# A nanobody for the antiterminator Q protein of Serratia

The target is an antiterminator Q family protein from Serratia, possibly a single domain of it. Proteins of this kind help RNA polymerase read past termination signals.

Target: MKLDMYEVLSRWGVWARESSGVDYPPIAAGFKGLLPPANSGKESCNDDDGLLIDGCVARLKKYKPDEYDLVIVHHVYGVSLRKIARIRRCSDGTIRKEMQIAEGFIMGILCMLNVQFGSIFN

The surface considered here poses a mixed chemical problem. Helical residues Asp47, Asp48 and Asp54 bring negative charge, while Leu51 and Leu52 lie among them and offer only grease. Close by are small residues, Gly55 and Ala58, and a loop from Leu113 to Gln116 that is part oily, part polar. A binder has to answer charge and grease at once, within a small area.

The binder is a nanobody, numbered sequentially along the chain rather than by an antibody scheme.

Starting nanobody: DVQLQASGGGSVQAGGSLRLSCVASQNILNFYVMGWYRQVPGSQRERVALIGWAGIKLAGSVEGRFTISRDNAKNSIYLQMNNLKPEDSAVYYCRARGRYDYWGQGTQVTVSS

Computed backbone of the complex, before any changes:
């Protein structure tokens, strides 16, 4: 069964925002006034799943830093993809493509683990 | 098949320290979330500490007193337990969760007042 990578990152993002000690890049000045309330009501995940996804995101940072930044700003800080595209002065299509690259990268790592990882969200 | 060997348990007075070690038989730390759980008779296993590739999570009851670390070259994780309390007395189990879910056989920690 194919994982819904957007949902995986959304739930990881809630978990990551609630976690102390996680080293995320500073919020760019253009995003500071755009942060939504921290209490969005979105679903989180348990710490085992959060740490596994966090390890994948950390690898994304090493090899795909622009896509990593997009994942953090969108899924951890909650800025909409449309607002990100506006601030970066690029198309919504460019932002969607960058997010798909990030999702594919992380999905590739998770596929090596998917049989044992079938308990994510279940 | 991966085997996890926990060690470093023992008896100590309250306020004391112990260092637990867990050695994996294969190189798995890069892809597994490792951790320590503890159990007293009649209770479920309680999560104490987790360590992933980049992040760490501690149970609230041990935050500030316990530290988890890893040594990838030795396929090992460690739990440094400081300022121990009688409530910390339990069998401590090492766990590796990733492609598979492995448990070690446990090591006894006893803290006397």
């Amino acid at each position: 069964m194919k994982l819904d990578m957007y949902e995986v990152l959304s739930r990881w993002g809630v978990w990551a925002r609630e976690s102390s000690g996680v080293d995320y890049p500073p919020i760019a000045a253009g995003f500071k006034g755009l942060l939504p309330p921290a209490n969005s009501g979105k679903e989180s995940c348990n710490d085992d799943d959060g740490l596994l996804i966090d390890g994948c995101v950390a690898r994304l940072k090493k090899y795909k830093p622009d896509e990593y930044d997009l994942v953090i700003v969108h899924h951890v800080y909650g800025v909409s993809l449309r607002k990100i595209a506006r601030i970066r002065r690029c198309s919504d299509g460019t932002i969607r493509k960058e997010m798909q690259i990030a999702e594919g990268f992380i999905m590739g790592i998770l596929c090596m683990l998917n049989v044992q990882f079938g308990s994510i969200f279940n | 098949d991966v085997q996890l060997q926990a060690s470093g348990g023992g008896s100590v007075q309250a306020g004391g320290s112990l260092r637990l070690s867990c050695v994996a038989s294969q190189n798995i730390l890069n892809f597994y979330v490792m951790g320590w759980y503890r159990q007293v008779p009649g209770s479920q296993r309680e999560r104490v500490a987790l360590i992933g590739w980049a992040g760490i999570k501690l149970a609230g009851s041990v935050e500030g007193r316990f530290t988890i670390s890893r040594d990838n070259a030795k396929n090992s994780i460690y739990l440094q337990m400081n300022n121990l309390k009688p409530e910390d007395s339990a069998v401590y189990y090492c766990r590796a969760r990733g492609r598979y879910d492995y448990w070690g056989q446990g090591t006894q920690v006893t803290v006397s007042s």

Every structure and ranking below is a model's prediction; none has been measured at the bench.

## Leu50→Lys

Q: Leu50 sits in CDR2 of the starting nanobody, the first parent sequence. What happens when this oily side chain becomes a positively charged one?

A: The variant ranks lower, so the parent sequence stands. Neither version is placed on the target with any confidence, so there are no contacts to explain the drop. Positive charge might seem welcome near so many aspartates, but that alone does not rescue this mutation.

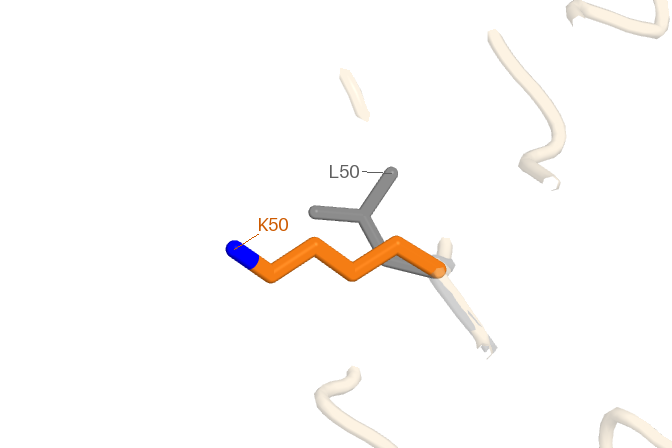
Leu50→Lys with the old side chain in gray and the new one in orange; no target residue, which would be blue, is close enough to be drawn. Throughout, dashed lines are the polar contacts of just the one model drawn; the text follows the consensus of the predictions, so the two can differ.

## Lys57→His/Arg97→Leu

Q: Two positively charged residues change together, Lys57 in CDR2 and Arg97 in CDR3. Can the nanobody spare them?

A: This variant is predicted to bind more weakly than the parent, which is kept. The model still finds no reliable placement before or after. A plausible reason is the loss of positive charge, since the target surface is rich in aspartate, but the two mutations cannot be told apart.

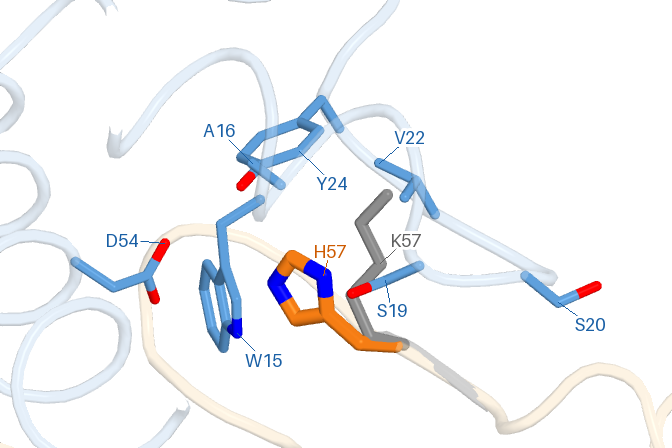
Lys57→His, drawn with target residues including Trp15, Ser19 and Asp54.

## Ala54→Tyr/Arg97→Asn

Q: Here CDR2 gains a large aromatic ring at position 54, while Arg97 in CDR3 becomes a neutral, polar asparagine. Does the trade pay?

A: The modelled interface deteriorates, and the parent sequence is unchanged. With both poses uncertain, no contact can be blamed. Arg97 again gives up its charge, which may matter, though the bulky Tyr54 could equally be at fault.

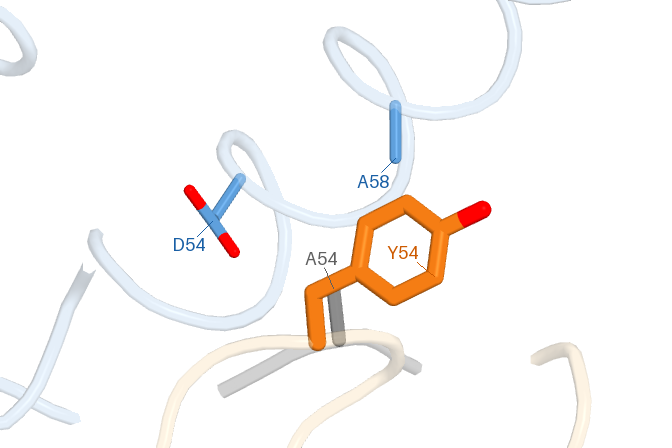
Ala54→Tyr, drawn with target residues Asp54 and Ala58.

## Asn30→Tyr/Leu50→Tyr

Q: Tyrosine is common in antibody binding loops. What do two more do, one in CDR1 at position 30 and one in CDR2 at position 50?

A: They are predicted to destabilize the complex, and the parent carries on. The model commits to no binding position for either sequence, so the contacts offer no explanation.

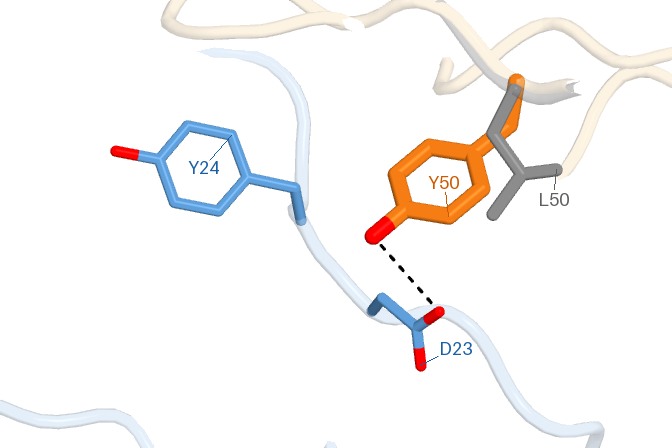
Leu50→Tyr, drawn with target residues Asp23 and Tyr24.

## Gly52→Asp/Gly55→Leu

Q: Two CDR2 glycines acquire side chains, one acidic and one oily. Does the target welcome them?

A: The variant ranks lower and is dropped. Once more there is no trustworthy pose on either side of the comparison. An added negative charge may suit this acidic surface poorly, but Leu55 changes at the same time, so the cause stays open.

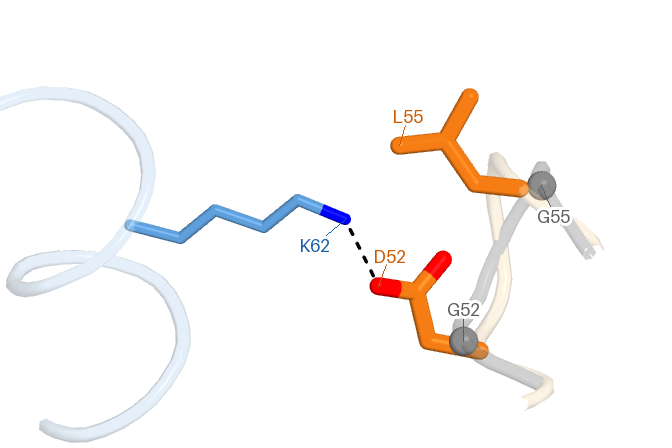
Gly52→Asp and Gly55→Leu, drawn with target residue Lys62.

## Trp53→Tyr

Q: Trp53 is a large CDR2 aromatic. What if it becomes tyrosine, which is still aromatic but smaller and carries a hydroxyl?

A: The modelled interface improves by a large margin, and this variant becomes the new parent sequence. Trp53 has no dependable contacts to compare, whereas Tyr53 now rests against the target's Gly55, Ala58 and Arg59. The smaller ring may fit better beside those small residues, although the contacts cannot show why tryptophan does not settle there.

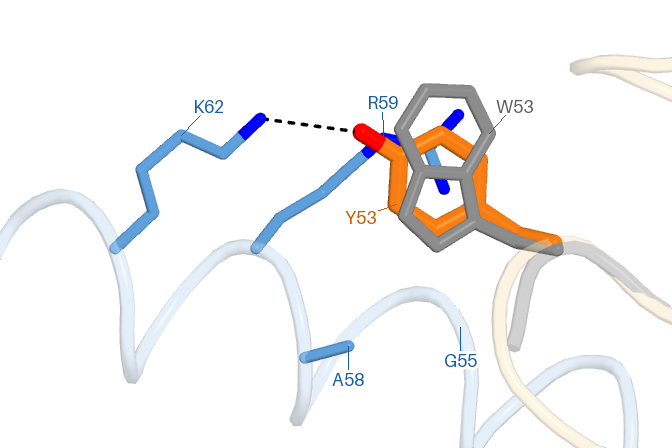
Trp53→Tyr, drawn with target residues Gly55, Ala58 and Arg59.

## Tyr53→Thr/Lys57→Asp

Q: Both mutations fall in CDR2. One replaces the new aromatic ring with a small polar side chain, the other reverses a charge. Does the interface survive?

A: It is predicted to bind far more weakly, and the parent is retained. In the parent, Tyr53 covers Gly55, Ala58 and Arg59 of the target, while Lys57 lies against Leu51 and forms a salt bridge with Asp47. In the variant the confident placement disappears. Asp57 would probably repel Asp47, and threonine has no ring to offer, but the share of each is unknown.

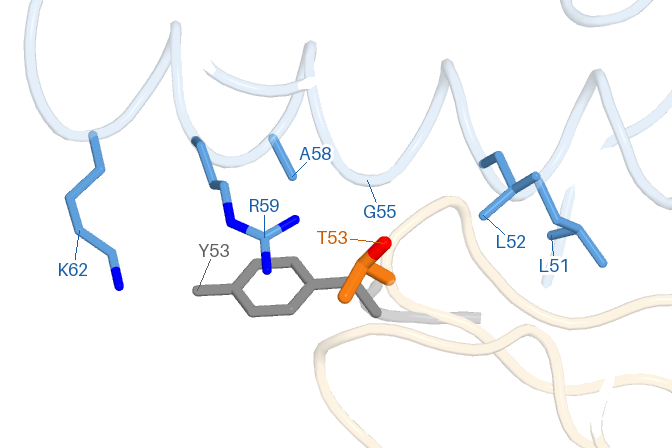
Tyr53→Thr and Lys57→Asp, laid onto the earlier pose with target residues including Leu51, Gly55, Ala58 and Arg59.

## Leu50→Asp/Ile51→Pro

Q: Next, CDR2 receives an acid at position 50 and a rigid proline at 51. How does the parent's pose take it?

A: Badly: the variant ranks far lower and goes no further. Leu50 had packed against the target's Asp47 and Leu51, with Ile51 only grazing Leu51, and both contacts vanish along with the confident pose. An acid beside Asp47 is a likely problem, yet proline may also disturb the loop.

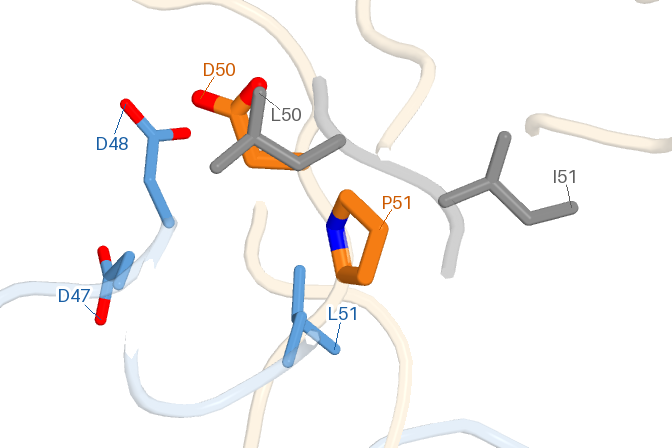
Leu50→Asp and Ile51→Pro, laid onto the earlier pose with target residues Asp47, Asp48 and Leu51.

## Arg97→Asp

Q: Arg97 in CDR3 now changes alone, from positive to negative. How much depends on that charge?

A: A great deal, it seems: the complex is predicted to be strongly destabilized, and the parent remains. Arg97 makes salt bridges with the target's Asp48 and Asp49. With aspartate there, the model loses its settled pose. Because nothing else changes, the effect belongs to this position, and repulsion between like charges is the natural inference.

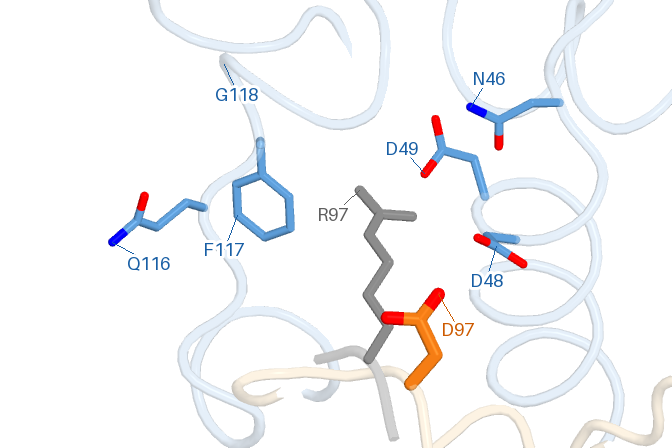
Arg97→Asp, drawn with target residues including Asp48 and Asp49.

## Ile56→Phe/Arg99→Gly

Q: CDR2 gains an aromatic ring at position 56, while CDR3 gives up the side chain of Arg99. What is the net effect?

A: The variant ranks higher and becomes the parent sequence. The contacts explain this only partly. Ile56 grazes Gly21, Val22 and Leu51 of the target, and Phe56 merely grazes Leu51. Arg99 had packed on Asn114; Gly99 instead forms a backbone-to-backbone hydrogen bond with Leu113. Elsewhere, the binder's Lys57 swaps its salt bridge with Asp47 for a hydrogen bond to Ser19. Neither mutation can claim the gain alone.

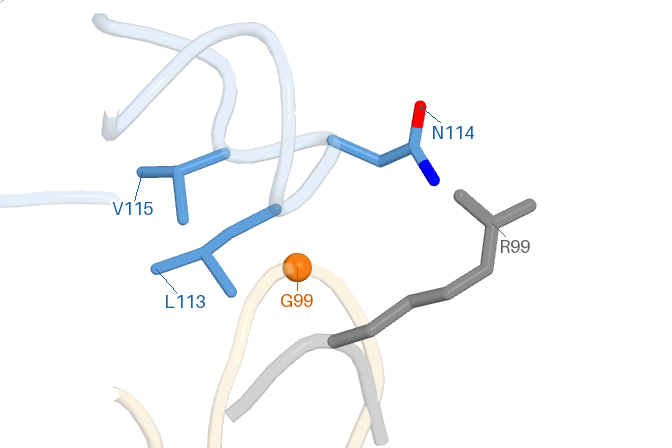
Arg99→Gly, drawn with target residues Leu113, Asn114 and Val115.

## Gly55→Ser

Q: Gly55 in CDR2 lies near the target's Asp54. Does a small hydroxyl help?

A: The ranking hardly moves, so the parent is kept. Glycine touches Leu51 and Asp54 only lightly, and Ser55 adds a hydrogen bond to Asp54. One extra polar contact is apparently not enough to shift the prediction.

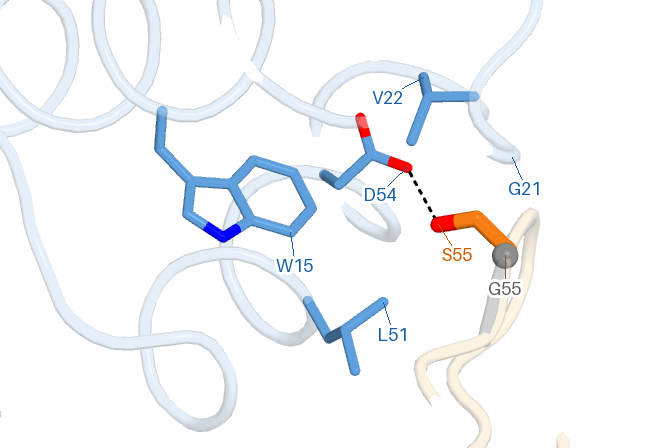
Gly55→Ser, drawn with target residues including Leu51 and Asp54.

## Gly98→Leu/Gly99→Gln

Q: Two neighbouring CDR3 glycines receive larger side chains, one oily and one polar. Does filling the space pay?

A: The variant is predicted to bind about as well as the parent, which stays. Leu98 packs on Leu113 and Val115, where glycine only brushed them, and Gln99 reaches Ser119 but loses the backbone bond to Leu113. Other contacts shift both ways: Lys57 regains its salt bridge with Asp47, while Tyr32 leaves Leu113. These gains and losses may roughly cancel.

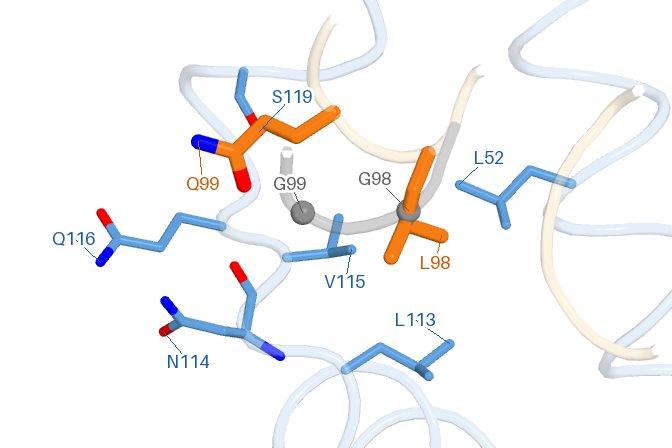
Gly98→Leu and Gly99→Gln, drawn with target residues including Leu113, Val115 and Ser119.

## Tyr53→Phe/Gly98→Asp

Q: At CDR2 position 53 the ring loses its hydroxyl, and at CDR3 position 98 an acid appears. Does the target accept both?

A: Yes, the modelled interface improves, and this variant is the new parent sequence. The whole pose shifts. Tyr53 had leaned on Gly55, Ala58 and Arg59; Phe53 keeps Gly55 and adds Leu113, a reasonable partner for an oilier ring. Asp98 makes only light contact with Asn114 and Val115. In CDR1, Tyr32 now packs on Leu52 and Val115. The credit stays shared.

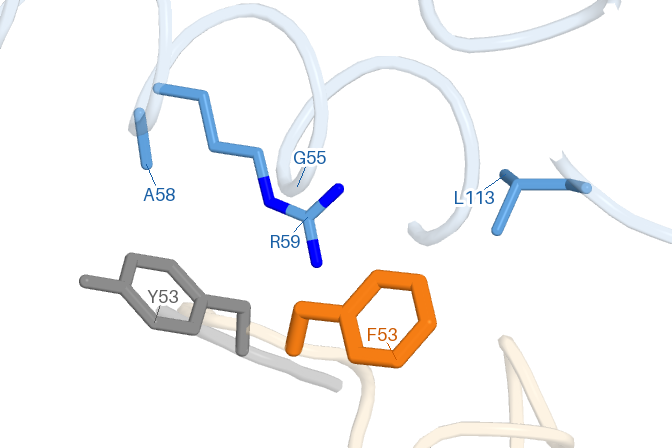
Tyr53→Phe, drawn with target residues Gly55, Ala58, Arg59 and Leu113.

## Phe53→Trp/Lys57→Asn

Q: Tryptophan returns to position 53 while Lys57 loses its charge. Both lie in CDR2. Which way does the balance tip?

A: Neither way: the variant ranks level with the parent, which is kept. Trp53 holds Gly55 and Leu113 and adds Leu52. Lys57 had packed on Trp15, Ser19 and Asp47, with a hydrogen bond to Ser19 and a salt bridge to Asp47; Asn57 only skims Ser19 and Asp47. The larger ring may compensate for the lost charge pairing.

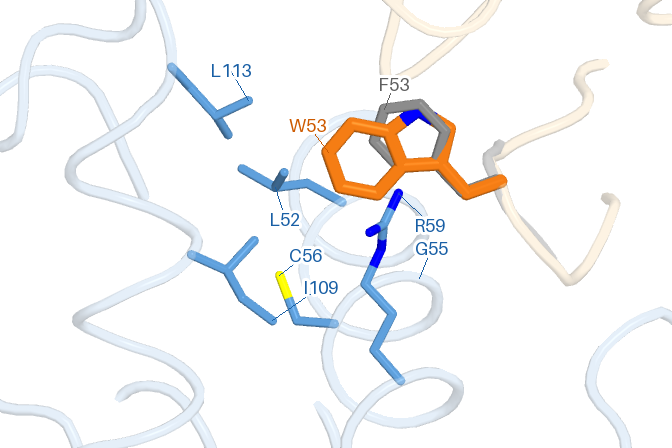
Phe53→Trp, drawn with target residues including Leu52, Gly55 and Leu113.

## Asp98→Gly/Tyr100→Gly

Q: Two CDR3 side chains are cut back to glycine. What were they contributing?

A: The variant is predicted to bind far more weakly, so the parent holds. Asp98 had made only light contact, but Tyr100 both packs on the target's Gln116 and hydrogen-bonds to it, and Gly100 keeps no steady contact. The pose shifts too, with Tyr32 leaving Leu52 and Val115. Losing the tyrosine's large side chain is the likelier cause, though the pair is not separated.

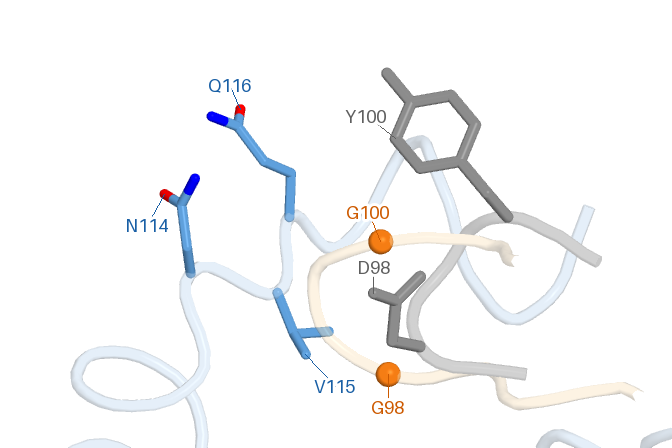
Asp98→Gly and Tyr100→Gly, drawn with target residues Asn114, Val115 and Gln116.

## Val33→Leu/Phe53→Val

Q: One oily residue grows in CDR1 and another shrinks in CDR2. Is grease alone enough at position 53?

A: The variant ranks lower, leaving the parent in place. Leu33 packs on Asp48 and Leu51 just as Val33 does. Val53 still meets Gly55 but no longer reaches Leu113, so the smaller, non-aromatic side chain is a plausible weak point.

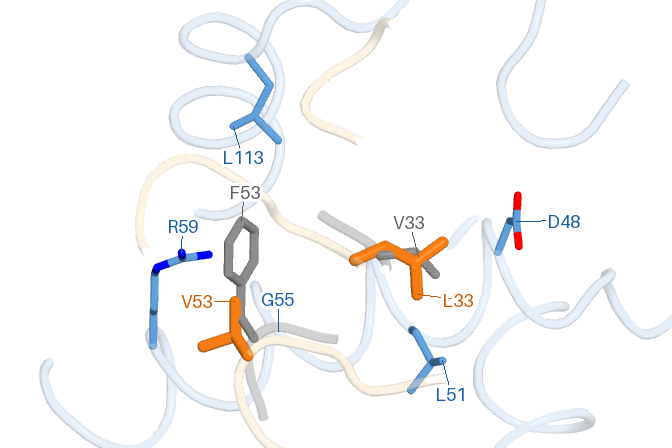
Val33→Leu and Phe53→Val, drawn with target residues including Asp48, Leu51, Gly55 and Leu113.

## The best design

The best design overall is the parent sequence that arose from Tyr53→Phe/Gly98→Asp. It differs from the starting nanobody by Trp53→Phe, Ile56→Phe, Gly98→Asp and Arg99→Gly, ranks far higher, and has a confident predicted interface.

Final nanobody: DVQLQASGGGSVQAGGSLRLSCVASQNILNFYVMGWYRQVPGSQRERVALIGFAGFKLAGSVEGRFTISRDNAKNSIYLQMNNLKPEDSAVYYCRARDGYDYWGQGTQVTVSS

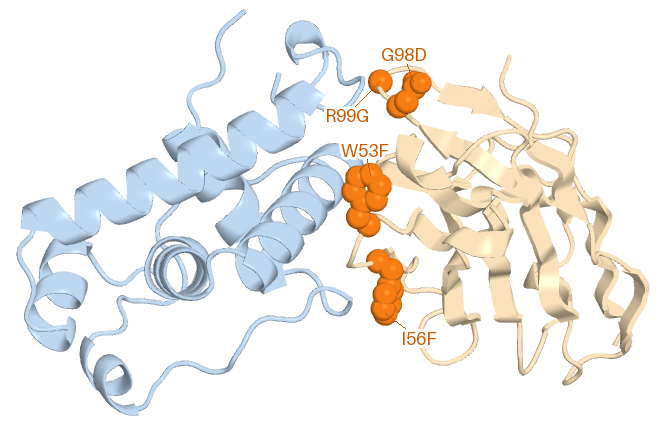
The whole final complex, with the target in pale blue, the binder in pale orange, and the side chains that differ from the start as orange spheres.

## What this target wants from a binder

The predictions favor a binder that pairs positive charge with the target's aspartates and sets oily side chains between them. Arg97 has the clearest support: reversing its charge alone is very costly, and in the final model it forms a salt bridge with Asp48, as does the untested Arg95. Lys57 suits Asp47 and Ser19, but asparagine is tolerated when tryptophan comes with it.

Position 53 favors an aromatic ring. Phenylalanine and tyrosine appear in the successful parents, threonine and valine in lower-ranked pairs, and tryptophan gives mixed results. Leucine remains the best choice seen at position 50, where it packs on Leu51; lysine, tyrosine and aspartate all appear in variants that rank lower. Tyr100 looks valuable for Gln116, though it was only removed together with Asp98.

Other positions are more forgiving. Serine matches glycine at 55, and positions 98 and 99 accept several side chains. The main thing to avoid is negative charge facing Asp47, Asp48 or Asp49. Asp98, beside Asn114 and Val115, shows that an acid can be accepted elsewhere.